# A nanobody against the helical surface of FosA

The surface covered by this nanobody lies on FosA, a bacterial glutathione transferase that inactivates the antibiotic fosfomycin. It consists mainly of exposed helix, bordered by strands and loops, and it sets charged side chains close beside hydrophobic ones.

Target sequence: MTRVRGLNHVTLAVADVDRAVAFYRDLLGFRLRALWPEGAYLEAGPLWLCLSHDPAAAGQTRADYTHIAFDVAAEAFDELASQVAQAAPIWRENRSEGKSLYVLDPDGHKIELHDGSLESRLAAYRRDPCKGVTVFD

Starting nanobody: QVQLVETGGGLVQPGGSLRLSCTASGFDIDIAIMTWYRQAPGKQRELVAVIKVLTGSTNYTDSVRGRFTISRDNTKNMVYLQMNSLKPEDTAVYYCNVLYNNSWGQGTQVTVSS

The predicted pose of the binder on its target:
């Protein structure tokens, strides 16, 4: 009855709101829904992305693996990934099932573009049990 | 589809002026970051000027600062580059673009020669 139902939104701290909007709207294809001097709201399908101005975000490098993966339709992935890879630094090579591109946004946030799903990933582990992954139904 | 068309280039004497125009279609420039680049023969394309269209904030490469002015007209979906005190080293093909667009138009040729 009282349970988490999903991701409501993600907020990213950005040093420059206009620069971040350009990245998410003009490169990644998010739709801008609200804009003010200190922030923006964007959407991609059901995803609500918030950008919040924070001068302390300038020049930040994030060392850990924490990242956000955005969903991309399989038929659109290669074209979008080619465009994004020319425009943003890559922080990791893909070594997992499904197509992925790992890039940094203008504020150094780690993001991933991914065309797969949890179900396709679990199916791959069922086909290759030597990796020692326990899959639950 | 993002399309950017540059116009206004030509032949001009040193010390002269030109105004380049960039017509954008397929998107609204109103919150975009718009750019002018140039490419001289045998050289790589270089950034010349930037405008954050929403705020009007601008920046320029050092070699043109004080001589070139980038501006916009949101109602016409256009960006301009006013070039004053032109020098032979300003001779190049000039390109307009939006930040993160990897496609380039044909550009407009500016030739500064006596």
């Amino acid at each position: 009855m009282t349970r988490v139902r999903g991701l409501n939104h993600v907020t990213l701290a950005v040093a420059d709101v206009d620069r971040a909007v350009a990245f998410y709207r003009d490169l990644l294809g998010f739709r801008l829904r609200a804009l003010w001097p200190e922030g923006a709201y964007l959407e991609a399908g059901p995803l609500w992305l918030c950008l919040s101005h924070d001068p302390a975000a300038a020049g930040q490098t994030r060392a850990d693996y924490t990242h956000i993966a955005f969903d991309v339709a399989a038929e659109a992935f290669d074209e979008l990934a080619s465009q994004v890879a020319q425009a943003a630094p890559i922080w990791r090579e893909n070594r997992s099932e499904g197509k992925s591109l790992y890039v940094l946004d203008p504020d150094g946030h780690k993001i991933e573009l991914h065309d797969g799903s949890l179900e396709s990933r679990l199916a791959a582990y069922r086909r290759d049990p030597c990796k020692g992954v326990t899959v639950f139904d | 589809q993002v399309q950017l068309v540059e116009t206004g280039g030509g032949l001009v004497q040193p010390g002269g002026s030109l105004r380049l125009s960039c017509t954008a279609s397929g998107f609204d420039i109103d919150i975009a970051i718009m750019t002018w680049y140039r490419q001289a023969p045998g050289k790589q394309r270089e950034l010349v000027a930037v405008i954050k269209v929403l705020t009007g904030s601008t920046n320029y490469t050092d070699s043109v600062r004080g001589r070139f002015t980038i501006s916009r007209d949101n109602t016409k979906n256009m960006v301009y580059l006013q070039m004053n005190s032109l020098k032979p080293e300003d001779t190049a093909v000039y390109y307009c673009n939006v930040l993160y667009n990897n496609s380039w138009g044909q550009g407009t040729q500016v030739t500064v020669s006596s």

Residues are numbered sequentially along each chain, without an antibody numbering scheme. All structures and binding changes described here were computed, not measured.

At the start, the binder's Ile31 and Ile33 in CDR1 lay against the target's Arg25 and Arg19. In CDR2, Lys52 formed a salt bridge with the target's Asp16, and Leu54 touched its Leu35. In CDR3, Tyr100 covered the target's Ala22, Phe23, Leu27 and Ala87, while Asn102 hydrogen-bonded to the backbone of its Gln83. Each design was made from, and compared with, the best design so far.

## A32T/N102D

Predicted binding deteriorated after A32T/N102D. The binder's Ala32 had only grazed the target's Arg25, and Asn102 had bonded to the Gln83 backbone. The variant could not be placed reliably on FosA. Aspartate lacks the amide that lets asparagine donate a hydrogen bond, and threonine adds a branch, but either change could have been responsible.

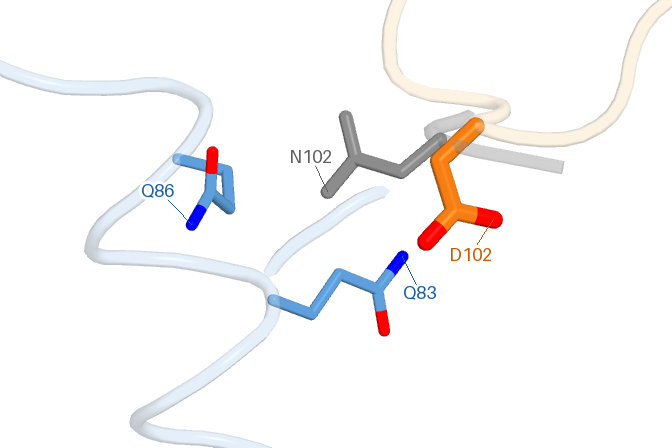
N102D near the target's Gln83 and Gln86, with the old side chain gray, the new one orange and target residues blue. The close-ups each come from a single predicted structure, whose polar contacts are dashed; the discussion ignores those that don't recur across predictions.

## Y100V/N102H

With Y100V/N102H, binding was expected to be far poorer, and no dependable binding arrangement emerged. Valine probably could not span the hydrophobic patch that the binder's Tyr100 had covered. Histidine may also have disturbed the bond to the target's Gln83, so the two effects could not be separated.

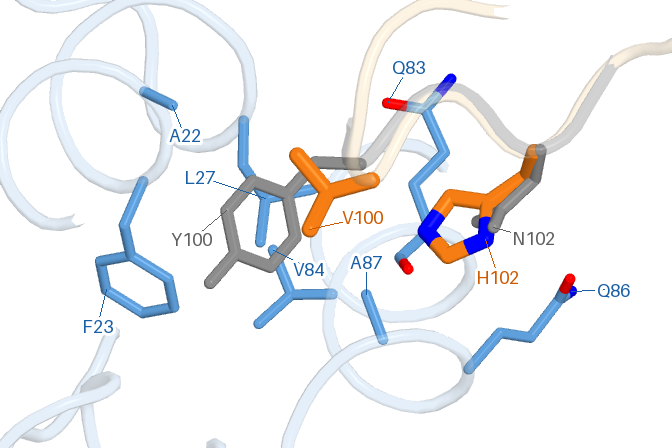
Y100V/N102H laid onto the earlier complex, near the target's Ala22, Phe23, Leu27, Gln83 and Ala87.

## A32Y/I33D

Predicted affinity after A32Y/I33D stood far below that of the best design so far, still the starting nanobody. The variant's position on FosA was uncertain. It put a large ring where alanine had brushed the target's Arg25, and a carboxylate where isoleucine had rested on Arg19. Either crowding or the loss of a nonpolar contact could explain the result.

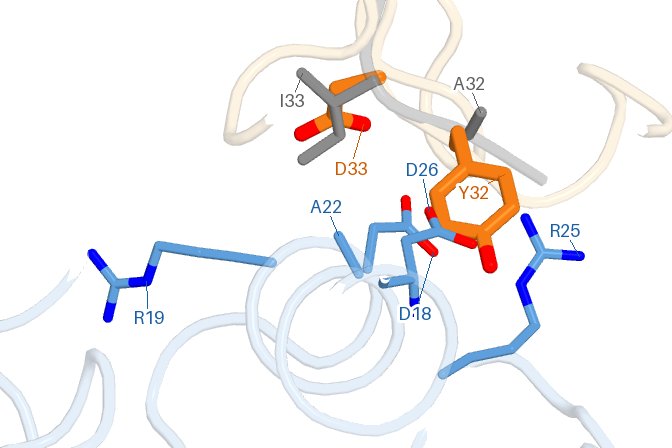
A32Y/I33D laid onto the earlier complex, beside the target's Asp18, Arg19, Ala22, Arg25 and Asp26.

## A32S

A32S tightened the binder's modelled hold on the target. Where alanine had made only glancing contact, serine hydrogen-bonded to the target's Arg25, and the binder's Ile33 gained contact with Ala22. A hydroxyl with little added bulk appeared to suit this polar edge of the helix. A32S was carried forward.

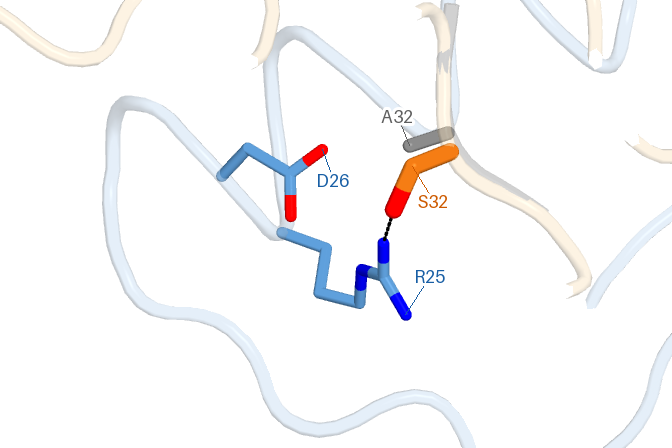
A32S beside the target's Arg25 and Asp26.

## D30G

Computed binding deteriorated sharply after D30G. The binder's Asp30 had no persistent contact with FosA, yet the glycine variant found no reliable placement. The contacts did not explain this, although glycine may have made CDR1 too flexible.

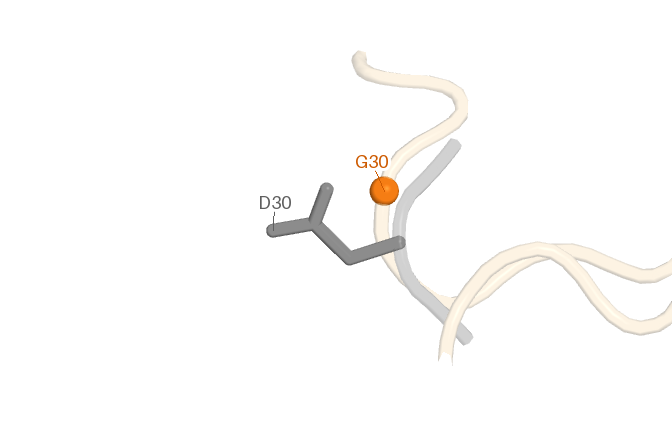
D30G, with no target residue close enough to be drawn.

## Y100L/N102T

Binding was predicted to be much poorer with Y100L/N102T. The binder's Tyr100 had occupied its hydrophobic patch, and Asn102 by now rested against the target's Gln83. Neither replacement could be located with confidence. Leucine preserved hydrophobicity but not the broad, flat ring, a plausible cost that could not be distinguished from that of threonine.

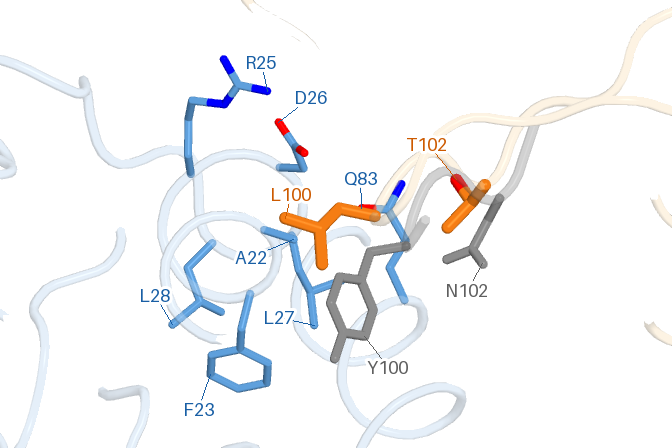
Y100L/N102T laid onto the earlier complex, near the target's Ala22, Phe23, Leu27 and Gln83.

## Y100H

After Y100H, predicted affinity fell well below that of the best design so far, and the complex was poorly defined. This single mutation isolated the importance of the binder's Tyr100. Histidine is aromatic but smaller and more polar, and was probably a poor cover for the target's Ala22, Phe23, Leu27 and Ala87.

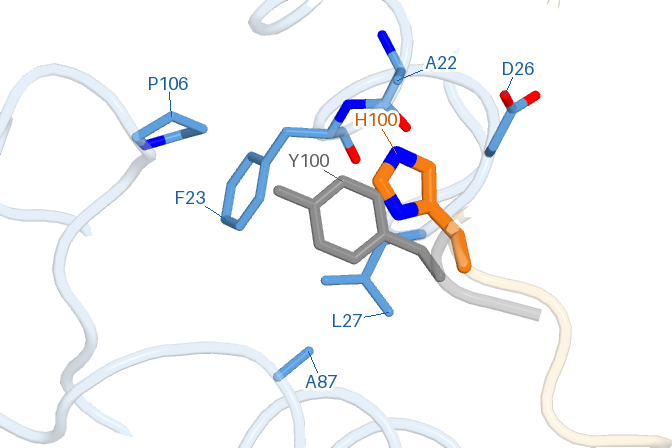
Y100H laid onto the earlier complex, among the target's Ala22, Phe23, Leu27 and Ala87.

## S57K/N101P

The double mutation S57K/N101P gave a tighter predicted hold. Neither original residue had made lasting contact with FosA. The binder's new Lys57 formed a salt bridge with the target's Asp18, while Pro101 lightly touched Leu27 and Ala87. In CDR1, Asp30 gained a salt bridge with the target's Arg25 and contact with both Arg25 and Asp26, as Ile31 eased away from Arg25.

Charge pairing in CDR2 and a stiffer CDR3 were both plausible contributions. Neither was tested alone, and both mutations were kept.

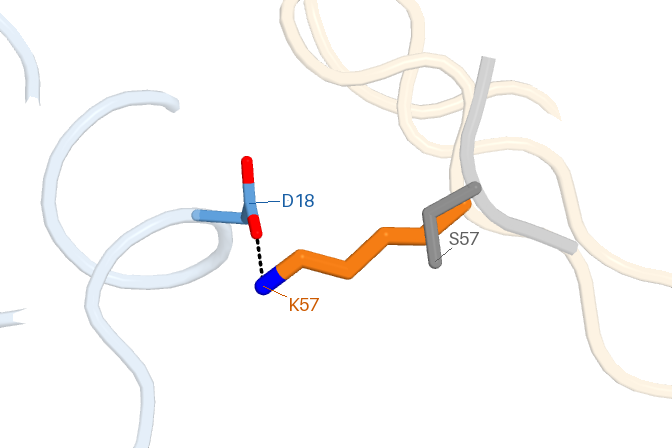
S57K near the target's Asp18, with the old binder laid onto the new complex.

## I31L

Modelled binding deteriorated greatly after I31L. The binder's Ile31 had only skimmed the target's Arg25 and Asp26, but with leucine there the nanobody had no well-defined position. Such light contacts did not account for so large a loss from moving a side-chain branch.

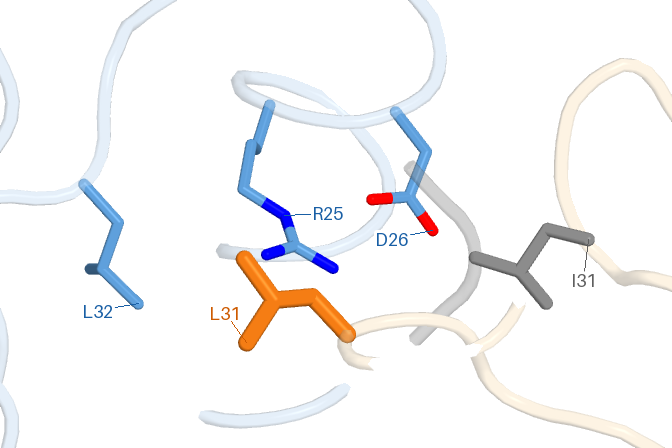
I31L laid onto the earlier complex, near the target's Arg25, Asp26 and Leu32.

## M34W

With M34W, binding was expected to be better. Neither methionine nor tryptophan at this CDR1 position maintained contact with FosA. Elsewhere, the binder's Leu54 moved from the target's Leu35 to its Leu32, and Asp30 lost contact with Asp26. The benefit was presumably indirect, perhaps because the larger side chain altered how the loops were supported. M34W was retained.

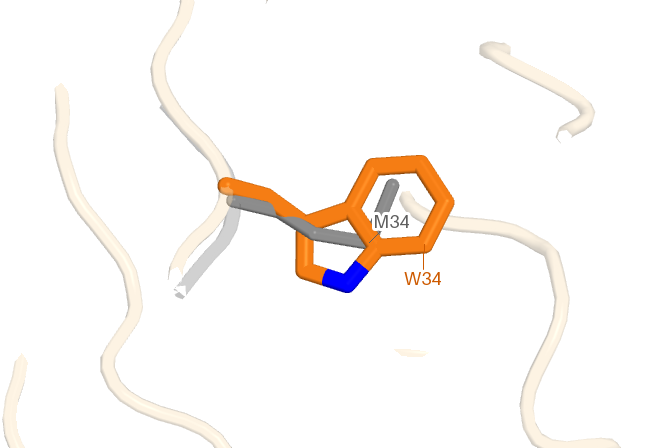
M34W, with no target residue near enough to be shown.

## I33V/T55I

Computed affinity after I33V/T55I stood far below that of the best design so far. The binder's Ile33 had lain against the target's Arg19 and Ala22, whereas the shorter valine just grazed Ala22 and Asp26. Thr55 had touched and hydrogen-bonded to the target's Asp18; isoleucine, with no hydroxyl, lay against Leu35 instead. The Lys57 salt bridge to Asp18 also disappeared.

New contacts formed from the binder's Lys52 to Asp18, Leu99 to Arg19 and Asp30 to Arg25, but they apparently did not compensate. Either mutation could have caused the loss.

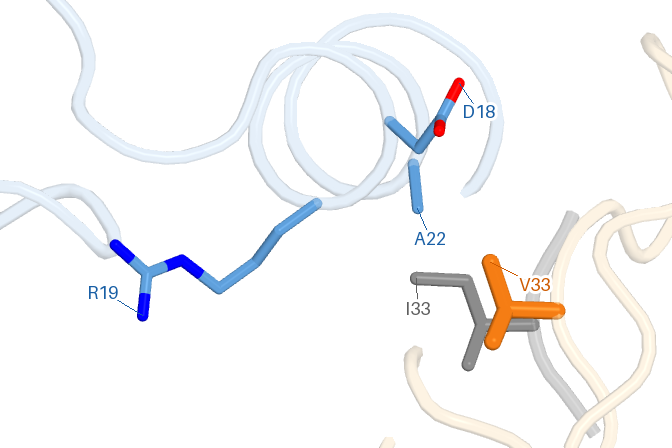
I33V beside the target's Asp18, Arg19 and Ala22.

## S32K/L54E

S32K/L54E made the predicted hold much looser. The binder's Ser32 had by now been hydrogen-bonding to the target's Asp26, including a backbone bond, and Leu54 had rested on Arg25 and Leu32. No trustworthy arrangement was found for the variant. Although each new charge had a possible partner nearby, lysine may have been too long and glutamate too polar for these contacts.

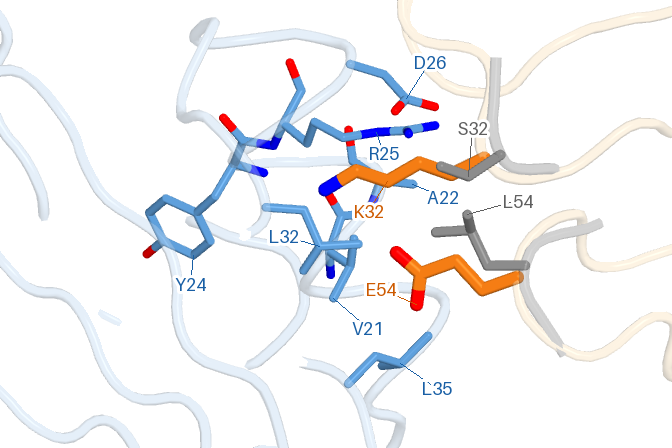
S32K/L54E laid onto the earlier complex, near the target's Arg25, Asp26, Leu32 and Leu35.

## T55S

Predicted binding remained comparable after T55S. Serine kept the hydrogen bond to the target's Asp18 but lost threonine's packing against it, while the binder's Leu54 regained contact with Leu35. This suggested that threonine's methyl group was dispensable. With no clear gain, the mutation was not kept.

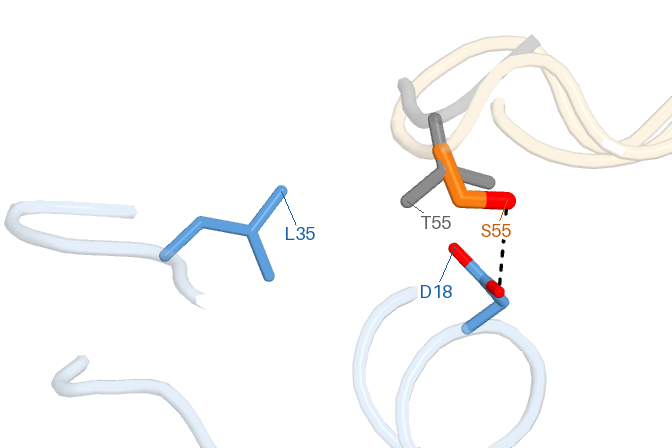
T55S near the target's Asp18 and Leu35.

## D30K/Y100L

Binding was expected to be far poorer with D30K/Y100L. The binder's Lys30 lay against the target's Arg25 as aspartate had, but brought like charges together. Leu100 still touched Ala22, Phe23 and Leu27, yet missed Ala87 and Pro106, both of which tyrosine had reached. Lys57 lost its salt bridge to Asp18, although Leu54 gained the target's Val21 and Leu35. Repulsion and reduced hydrophobic coverage may both have contributed.

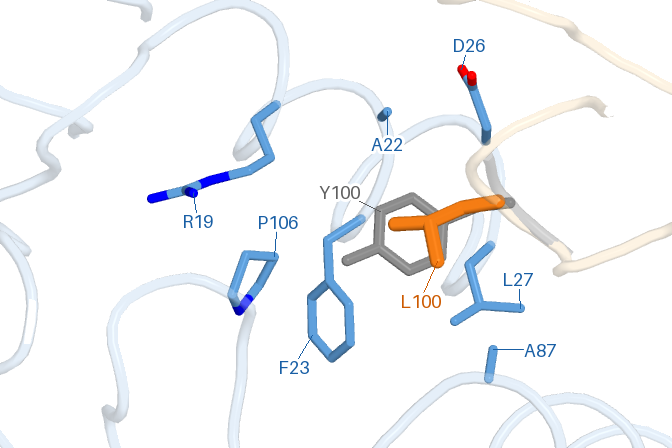
Y100L among the target's Ala22, Phe23, Leu27, Ala87 and Pro106.

## I31L with Trp34 present

Predicted affinity after I31L stood above that of the best design so far. Leucine settled against the target's Asp26, which isoleucine had only brushed. The binder's Ile29 gained contact with Arg25 and Asp26, and Asp30 exchanged its packing on Arg25 for a backbone hydrogen bond. Leu54 lost contact with the target's Leu32.

The same mutation had fared badly earlier, and the two backgrounds differed only by M34W. Tryptophan may therefore have let CDR1 accommodate leucine. I31L was carried forward.

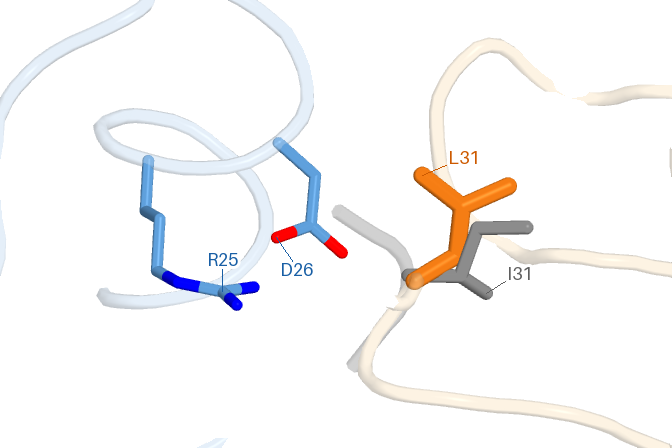
I31L beside the target's Arg25 and Asp26.

## Y100G

Y100G greatly loosened the modelled hold. The binder's contacts from this position to the target's Ala22, Phe23 and Leu27 vanished, and the nanobody sat differently, with glycine just grazing Arg25 and Asp26. The ring had probably helped to fix the orientation of the whole binder.

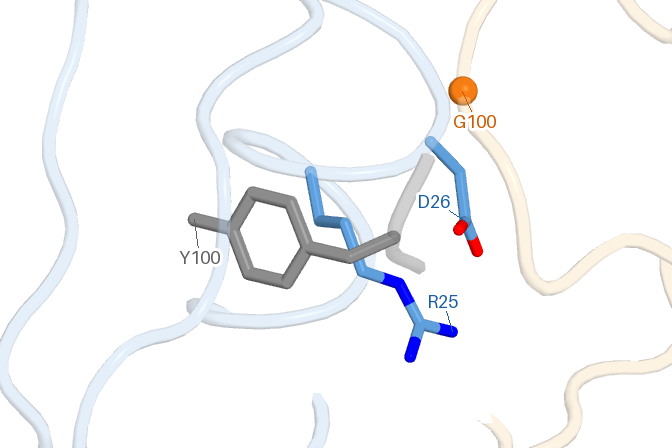
Y100G near the target's Arg25 and Asp26, with the old binder laid onto the new complex.

## T55S with Leu31 present

Computed binding again remained comparable after T55S. Serine preserved the hydrogen bond to the target's Asp18 without threonine's packing, and the binder's Leu54 recovered contact with Leu32. The hydroxyl again seemed sufficient, but brought no advantage, so Thr55 stayed.

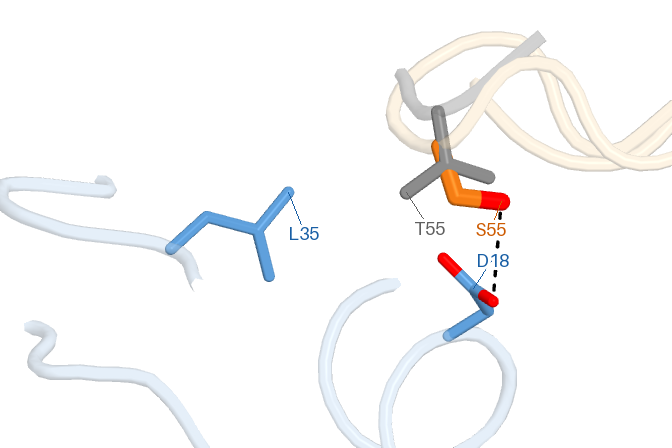
T55S beside the target's Asp18 and Leu35.

## The resulting design and what FosA asks of a binder

The best design overall carried I31L/A32S/M34W/S57K/N101P. It was predicted to bind far better than the starting nanobody, through a confidently modelled interface.

Final nanobody: QVQLVETGGGLVQPGGSLRLSCTASGFDIDLSIWTWYRQAPGKQRELVAVIKVLTGKTNYTDSVRGRFTISRDNTKNMVYLQMNSLKPEDTAVYYCNVLYPNSWGQGTQVTVSS

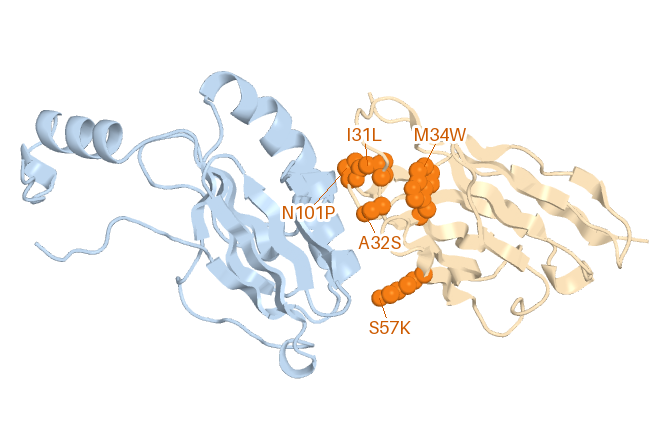
The whole final complex, with the target pale blue, the binder pale orange and the side chains that differ from the start as orange spheres.

The predictions favor a broad aromatic side chain at binder position 100, covering the target's Ala22, Phe23 and Leu27. Every design that replaced this tyrosine fared far worse, including the single changes to histidine and glycine. Nearby, the favored CDR3 had Pro101 and kept Asn102, which finally rested on the target's Ala87.

Along the target's Arg25 and Asp26, the predictions favor a close-fitting CDR1: packing from Ile29, a backbone hydrogen bond from Asp30, and a small hydroxyl side chain at position 32. Leucine was preferred at 31 only with tryptophan at 34, a reminder that residues outside the interface can matter. The binder's Ile33 added packing on the target's Asp18 and Ala22, and Leu54 on its Arg25.

At the target's acidic Asp16 and Asp18, the predictions favor lysines at binder positions 52 and 57, with threonine or serine donating a hydrogen bond from 55. They argue against shrinking Tyr100 or putting glycine at 30. Less certainly, because these changes came in pairs, they also discourage bulk at 32, acidic residues at 33 or 54, a positive charge at 30 and loss of the hydroxyl at 55.